Side-chain replacements in a minibinder for a YecA family protein

Our target was a YecA family protein from Gammaproteobacteria, with this sequence: MSAVNLPDFEHTLAIAQGNLEAPELAECHGIVCGLLCRLPDASLDVFVGLLDMLELVNTPGPGLKMSLEELLNSSRAQLADEDLGLALWLPNDDEGLEERTMALSQWCSGFLAGLGSSGDDTLKAMSDDANDGLKDLQQISTADVSDTDESEEDENAFVEIVEYIRVVILMIREDLRGPDGEDLIH

The starting binder was this: MEDFTVEEAKELLREVRERGRGAELAAALELYISYAERPGYSESIVRHRLFIVRALYRIYKRRLAR

Every structure and binding effect here was predicted by a model, so treat them as plausible guesses rather than measurements.

We began with R62M/R63K, in the binder's third helix. Arg62 lay against the target's Glu174 and hydrogen-bonded to its backbone, while Arg63 formed a salt bridge with that glutamate and reached the backbone of target Asp81. Predicted affinity was essentially unchanged, and the starting design remained the running best. Neither new side chain could be placed reliably, so the contacts offered no explanation.

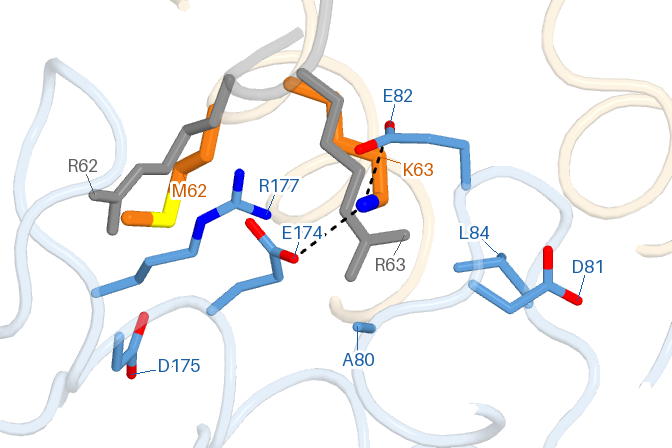
R62M/R63K near target Asp81, Glu174 and Arg177, with old side chains in gray, new ones in orange and target residues in blue. Only one of the repeated predictions is pictured each time, with dashes for its possible hydrogen bonds; the text goes by what most predictions agree on, which may be fewer bonds.

Round two was E24A/H48M. The binder's Glu24, in the second helix, touched target Leu84 and paired with Arg166, though it also sat near the like-charged Glu163. His48, in the third helix, rested on target Tyr164. The modelled interaction was about as strong as before, and the pair was not kept. Ala24 still touched Leu84, and Met48 now met target Glu160. Perhaps losing an attraction and a repulsion together evened things out.

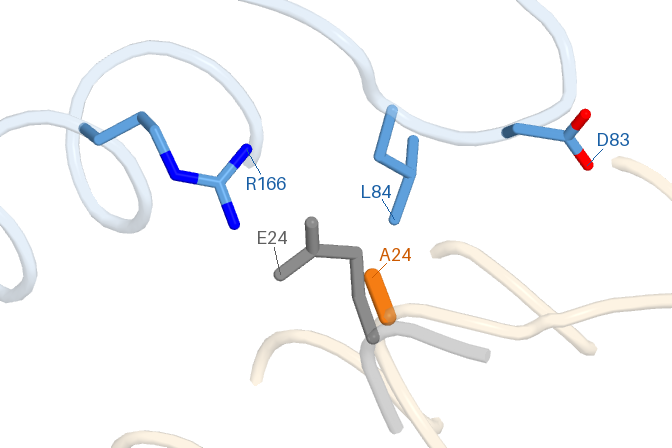
E24A beside target Asp83, Leu84 and Arg166.

In round three, E24K/A55G reversed the charge facing target Arg166 and removed the methyl group with which Ala55, in the third helix, touched target Met171. Predicted affinity held roughly level, leaving the running best as it was. Lys24 lay along Leu84 and Arg166, and Gly55 only grazed target Val167 and Met171. Contact along the lysine's long carbon chain may have offset the repulsion.

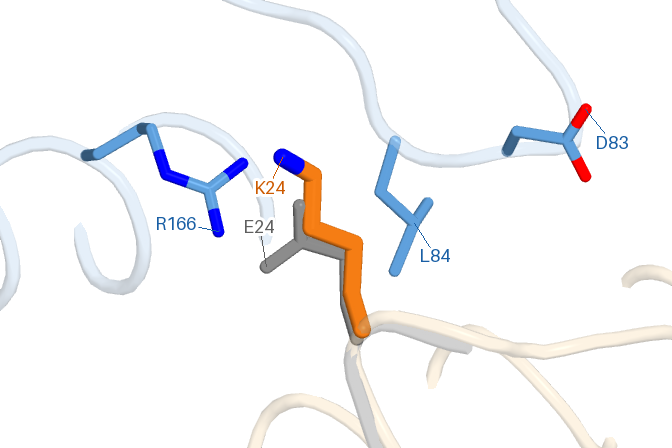
E24K with target Asp83, Leu84 and Arg166.

Round four, E24A/F51R, again removed the partner of target Arg166. It also replaced Phe51, whose ring reached from the third helix to the target's Asp129, Tyr164, Val168 and Met171. Predicted affinity decreased, and the variant was dropped. Its position on the target was uncertain. Since Ala24 had been tolerated earlier, suspicion fell on Arg51, whose long, charged side chain may have fitted poorly where the ring had been.

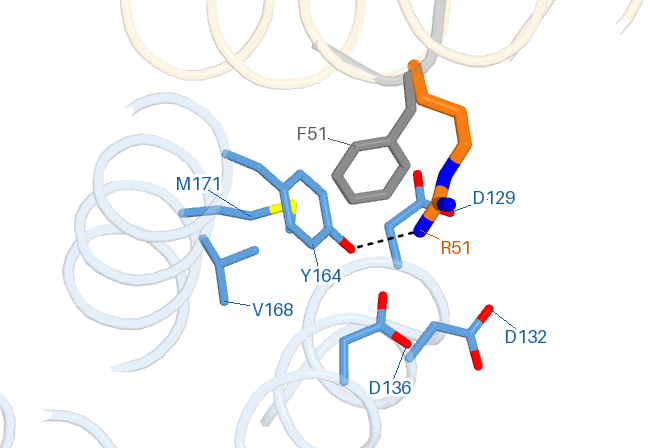
F51R among target Asp129, Tyr164, Val168 and Met171.

Round five brought A55P/A65Y, both in the third helix. Ala55, remember, sat against target Met171, while Ala65 had no consistent partner on the target. Predicted affinity increased greatly, and this became the running best. Pro55 touched both Val167 and Met171 of the target, whereas Tyr65 still made no lasting contact.

The neighbours shifted too. Binder His48 gained contact with target Glu160 and a hydrogen bond to Glu163, and binder Ile52 reached Tyr164. Meanwhile, the binder's Arg49 lost its salt bridge to Glu160, and its Phe51 left Met171. We usually avoid proline inside a helix, because it cannot donate a backbone hydrogen bond. Here its compact, nonpolar ring may have suited the hydrophobic patch and adjusted how the helix sat, although its effect was never separated from that of Tyr65.

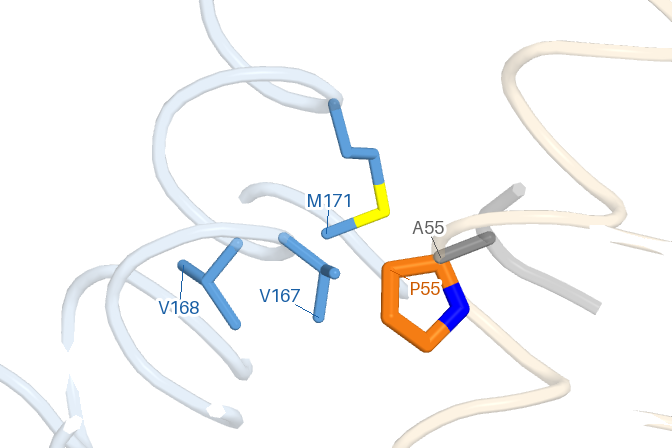
A55P facing target Val167, Val168 and Met171.

On that new background, round six made F51E/R62K. Phe51 by now touched only target Tyr164, and Arg62 hydrogen-bonded to the target backbone at Glu174, Asp175 and Arg177. The modelled interaction got stronger, and both replacements were carried forward. Glu51 kept the contact with Tyr164, Lys62 kept those hydrogen bonds, and binder Ile52 gained contact with target Val167. Apparently position 51 did not need an aromatic ring in this arrangement. The gain may have come from better seating of Ile52, prompted by either replacement.

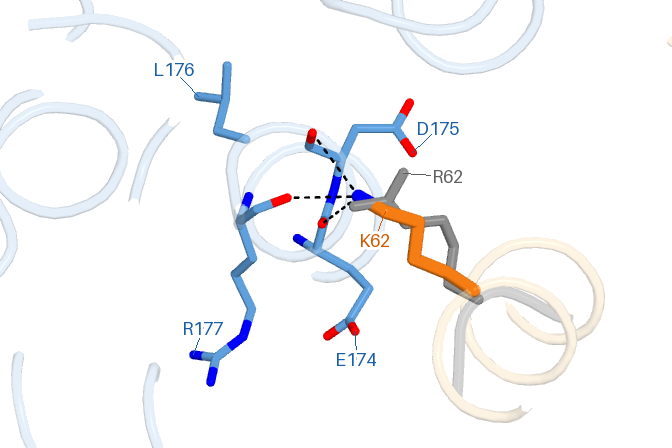
R62K next to target Glu174, Asp175 and Arg177.

Round seven tried H48M/R66P. His48 lay against target Glu160 and hydrogen-bonded to Glu163. Arg66, at the binder's tail, formed salt bridges with target Glu82 and Glu174, despite being near Arg177. Predicted affinity was far lower, so the running best stood. Met48 still touched Glu160 but lost the hydrogen bond, and Pro66 found no regular partner. Binder Arg49 also switched from Glu163 to Glu160. The lost polar contacts were a likely cause, and when Met48 was tolerated in round two, there had been no such hydrogen bond to lose.

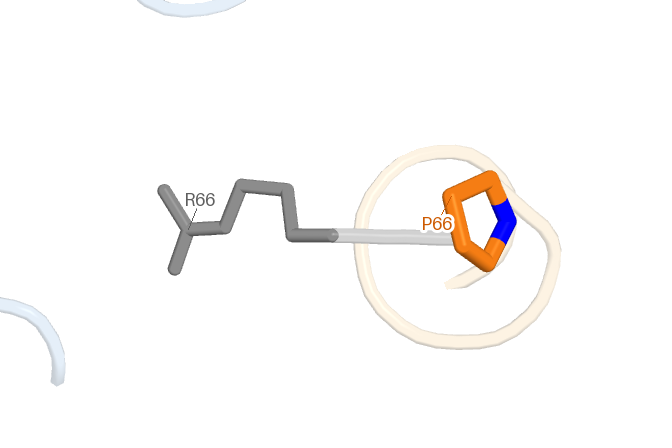
R66P, with the old binder laid onto the new pose and no target residue close enough to draw.

With E24Y/L56Y, round eight introduced a pair of tyrosines. Glu24 had been touching target Leu84 and pairing with Arg166, and Leu56, in the third helix, rested on target Val167. The change was expected to hurt badly and was discarded. No dependable bound arrangement emerged. The bulky rings may have crowded the interface, at the same time as a salt bridge was given up.

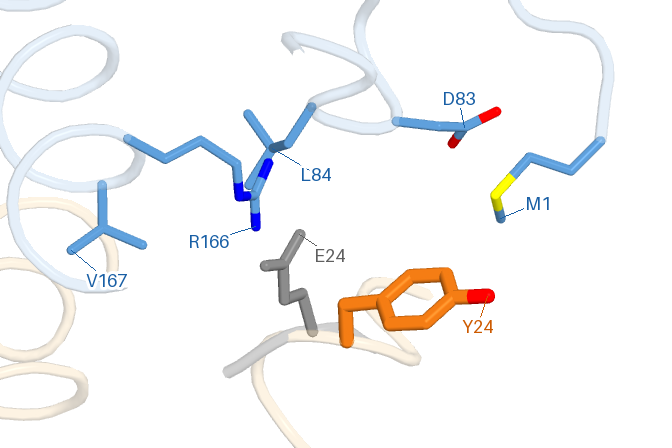
E24Y, laid onto the earlier design's pose, near target Leu84, Arg166 and Val167.

Round nine was M1S/I52R. The binder's Met1 had no persistent contact, but Ile52, in the third helix, nestled among the target's Glu163, Tyr164 and Val167. Predicted affinity decreased sharply, and neither replacement was kept. The new contacts could not be determined. Arg52 seemed the likelier cause, since burying a charge against tyrosine and valine is costly, even with a glutamate nearby.

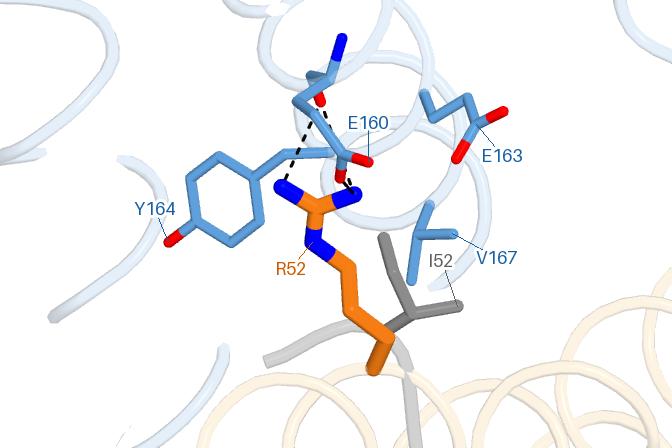
I52R among target Glu160, Glu163, Tyr164 and Val167.

In round ten, L56E/K62D put acids in place of Leu56, which touched target Val167, and Lys62, which hydrogen-bonded to the target backbone at Glu174, Asp175 and Arg177. The modelled interaction became much weaker, and the running best stayed. With no trustworthy pose, we had only chemistry to go on. Glutamate would be a poor neighbour for valine, and aspartate could not donate the lysine's hydrogen bonds and would face an already acidic stretch.

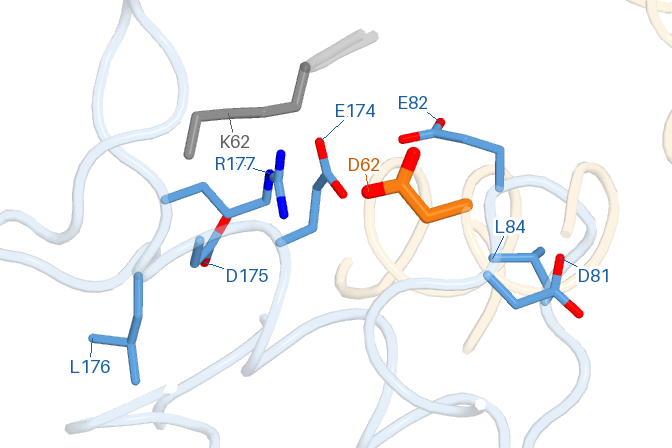
K62D, laid onto the earlier design's pose, beside target Glu174, Asp175 and Arg177.

Round eleven made R58E/K62R. Arg58, in the third helix, touched target Ser127 and Met171 and formed a salt bridge with Asp175, while Lys62 held the backbone contacts just described. Predicted affinity came out far lower, and the variant was set aside. Its binding geometry was unresolved. Arg62 had been present in earlier running bests, so most of the loss probably came from Glu58 presenting a negative charge to Asp175.

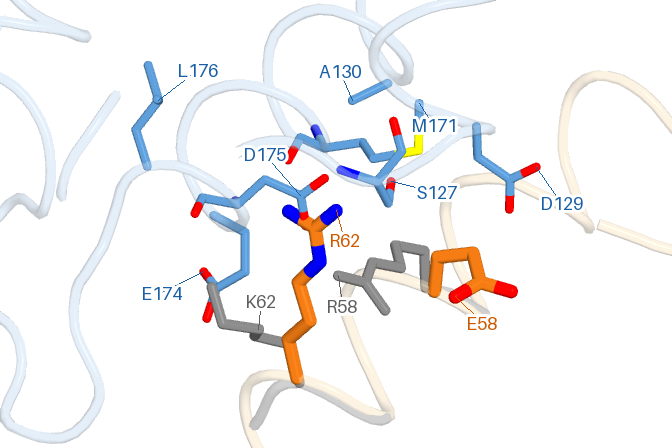
R58E/K62R, laid onto the earlier design's pose, near target Ser127, Asp129, Met171, Glu174 and Asp175.

Round twelve, R54K/K61E, changed third-helix residues that had no regular contact with the target in the running best, although Arg54 had paired with target Asp129 at the start. Predicted affinity increased, giving us a new running best. Neither Lys54 nor Glu61 engaged the target consistently. Elsewhere, binder Met1 reached target Asp129 and binder Ile59 reached target Leu84, while Lys62 lost its hydrogen bond to the Glu174 backbone. The effect was presumably indirect, and the contacts did not show how it arose.

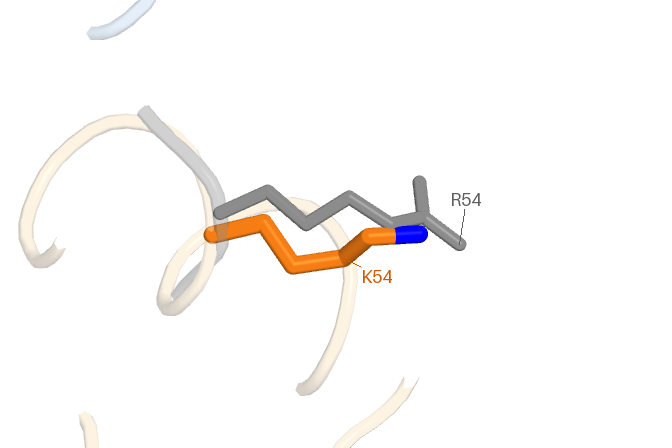
R54K, with no target residue near enough to be drawn.

Round thirteen tested I59H/R63W. Ile59, in the third helix, sat among the target's Leu84, Leu170, Met171 and Glu174. Arg63 hydrogen-bonded to the backbone of target Glu82 and formed a salt bridge with Glu174. This pair weakened the modelled interaction greatly and was not adopted. The variant could not be positioned with any certainty. Histidine was plausibly too polar for that largely hydrophobic spot, and tryptophan could not supply the arginine's charge.

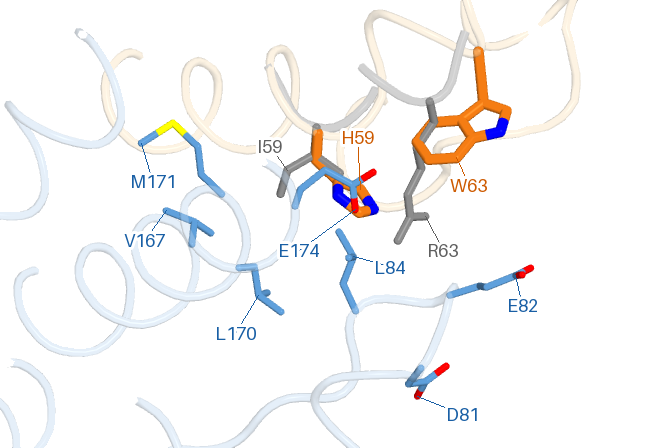
I59H/R63W, laid onto the earlier design's pose, with target Glu82, Leu84, Leu170, Met171 and Glu174.

Round fourteen was E24Y/I45H. Glu24 still met target Leu84 and Arg166, while Ile45, early in the third helix, had no settled contact with the target. There was a large decrease in predicted affinity, and the running best was retained. Again the pose was unreliable. Both variants containing Tyr24 had fared badly, suggesting that the ring fitted poorly, but His45 might also have disturbed the binder's own fold.

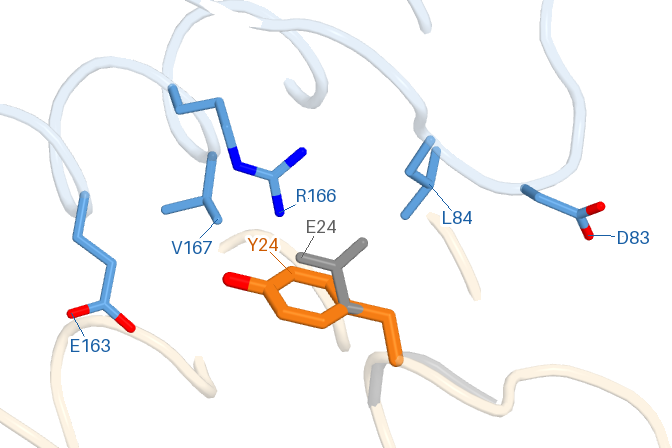
E24Y, laid onto the earlier design's pose, near target Leu84, Glu163 and Arg166.

In round fifteen, E24Q/L56G neutralized the partner of target Arg166 and removed the side chain resting on target Val167. These replacements were expected to hurt a great deal, and they were dropped. No clear contacts could be assigned. Since alanine and lysine had been tolerated at position 24, albeit on the starting design, Gly56 was the stronger suspect. Glycine would both give up a hydrophobic contact and loosen the helix.

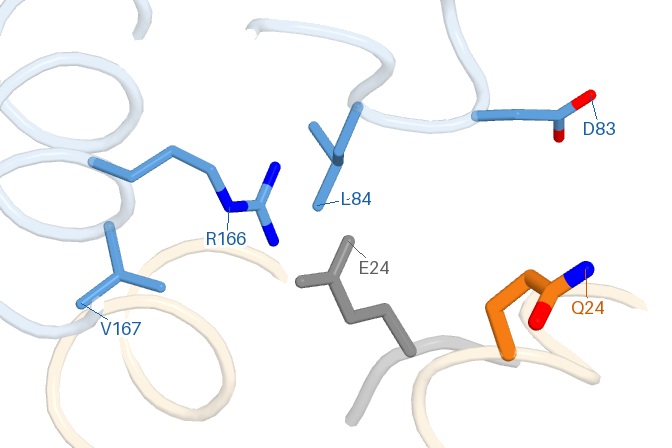
E24Q, laid onto the earlier design's pose, beside target Leu84, Arg166 and Val167.

So the best design overall was the one from round twelve. It carried F51E/R54K/A55P/K61E/R62K/A65Y, with a confidently modelled interface and far higher predicted affinity than the start. Its sequence was: MEDFTVEEAKELLREVRERGRGAELAAALELYISYAERPGYSESIVRHRLEIVKPLYRIYEKRLYR

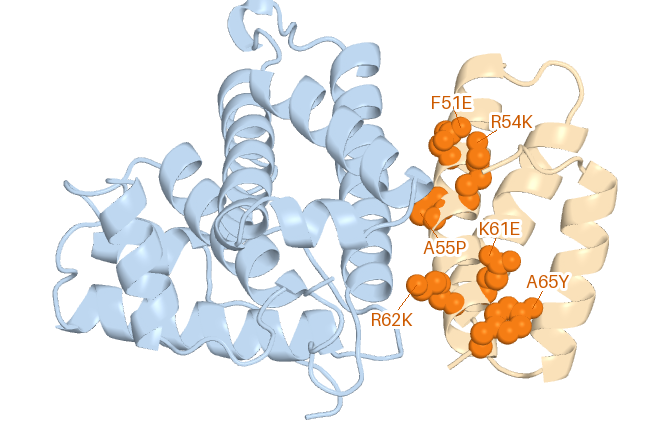
The whole final complex, with the target in pale blue, the binder in pale orange and side chains that differ from the start as orange spheres.

What, then, did this target want? Bearing in mind that replacements always came in pairs, the predictions favored a helix with a compact, nonpolar centre. The binder's Ile52, Pro55, Leu56 and Ile59 covered the target's Tyr164, Val167, Leu170, Met171 and Leu84.

Around that centre, they favored positive charges facing the target's acids. In the final model, binder Arg49 paired with Glu163, Arg58 with Asp129, Lys62 with Asp175, and Arg63 and Arg66 with Glu174. Binder His48 added a hydrogen bond to target Glu163, Glu24 paired with target Arg166, and glutamate served at position 51 against target Tyr164.

The predictions went against variants that put charged or polar groups, bulky rings or glycine at binder positions 52, 56 or 59, and against those with acids at 58 or 62, tyrosine at 24 or arginine at 51. They also disfavored stripping the polar contacts from positions 48 and 66 together. What they rewarded was a closely fitting hydrophobic centre with a mostly positive rim.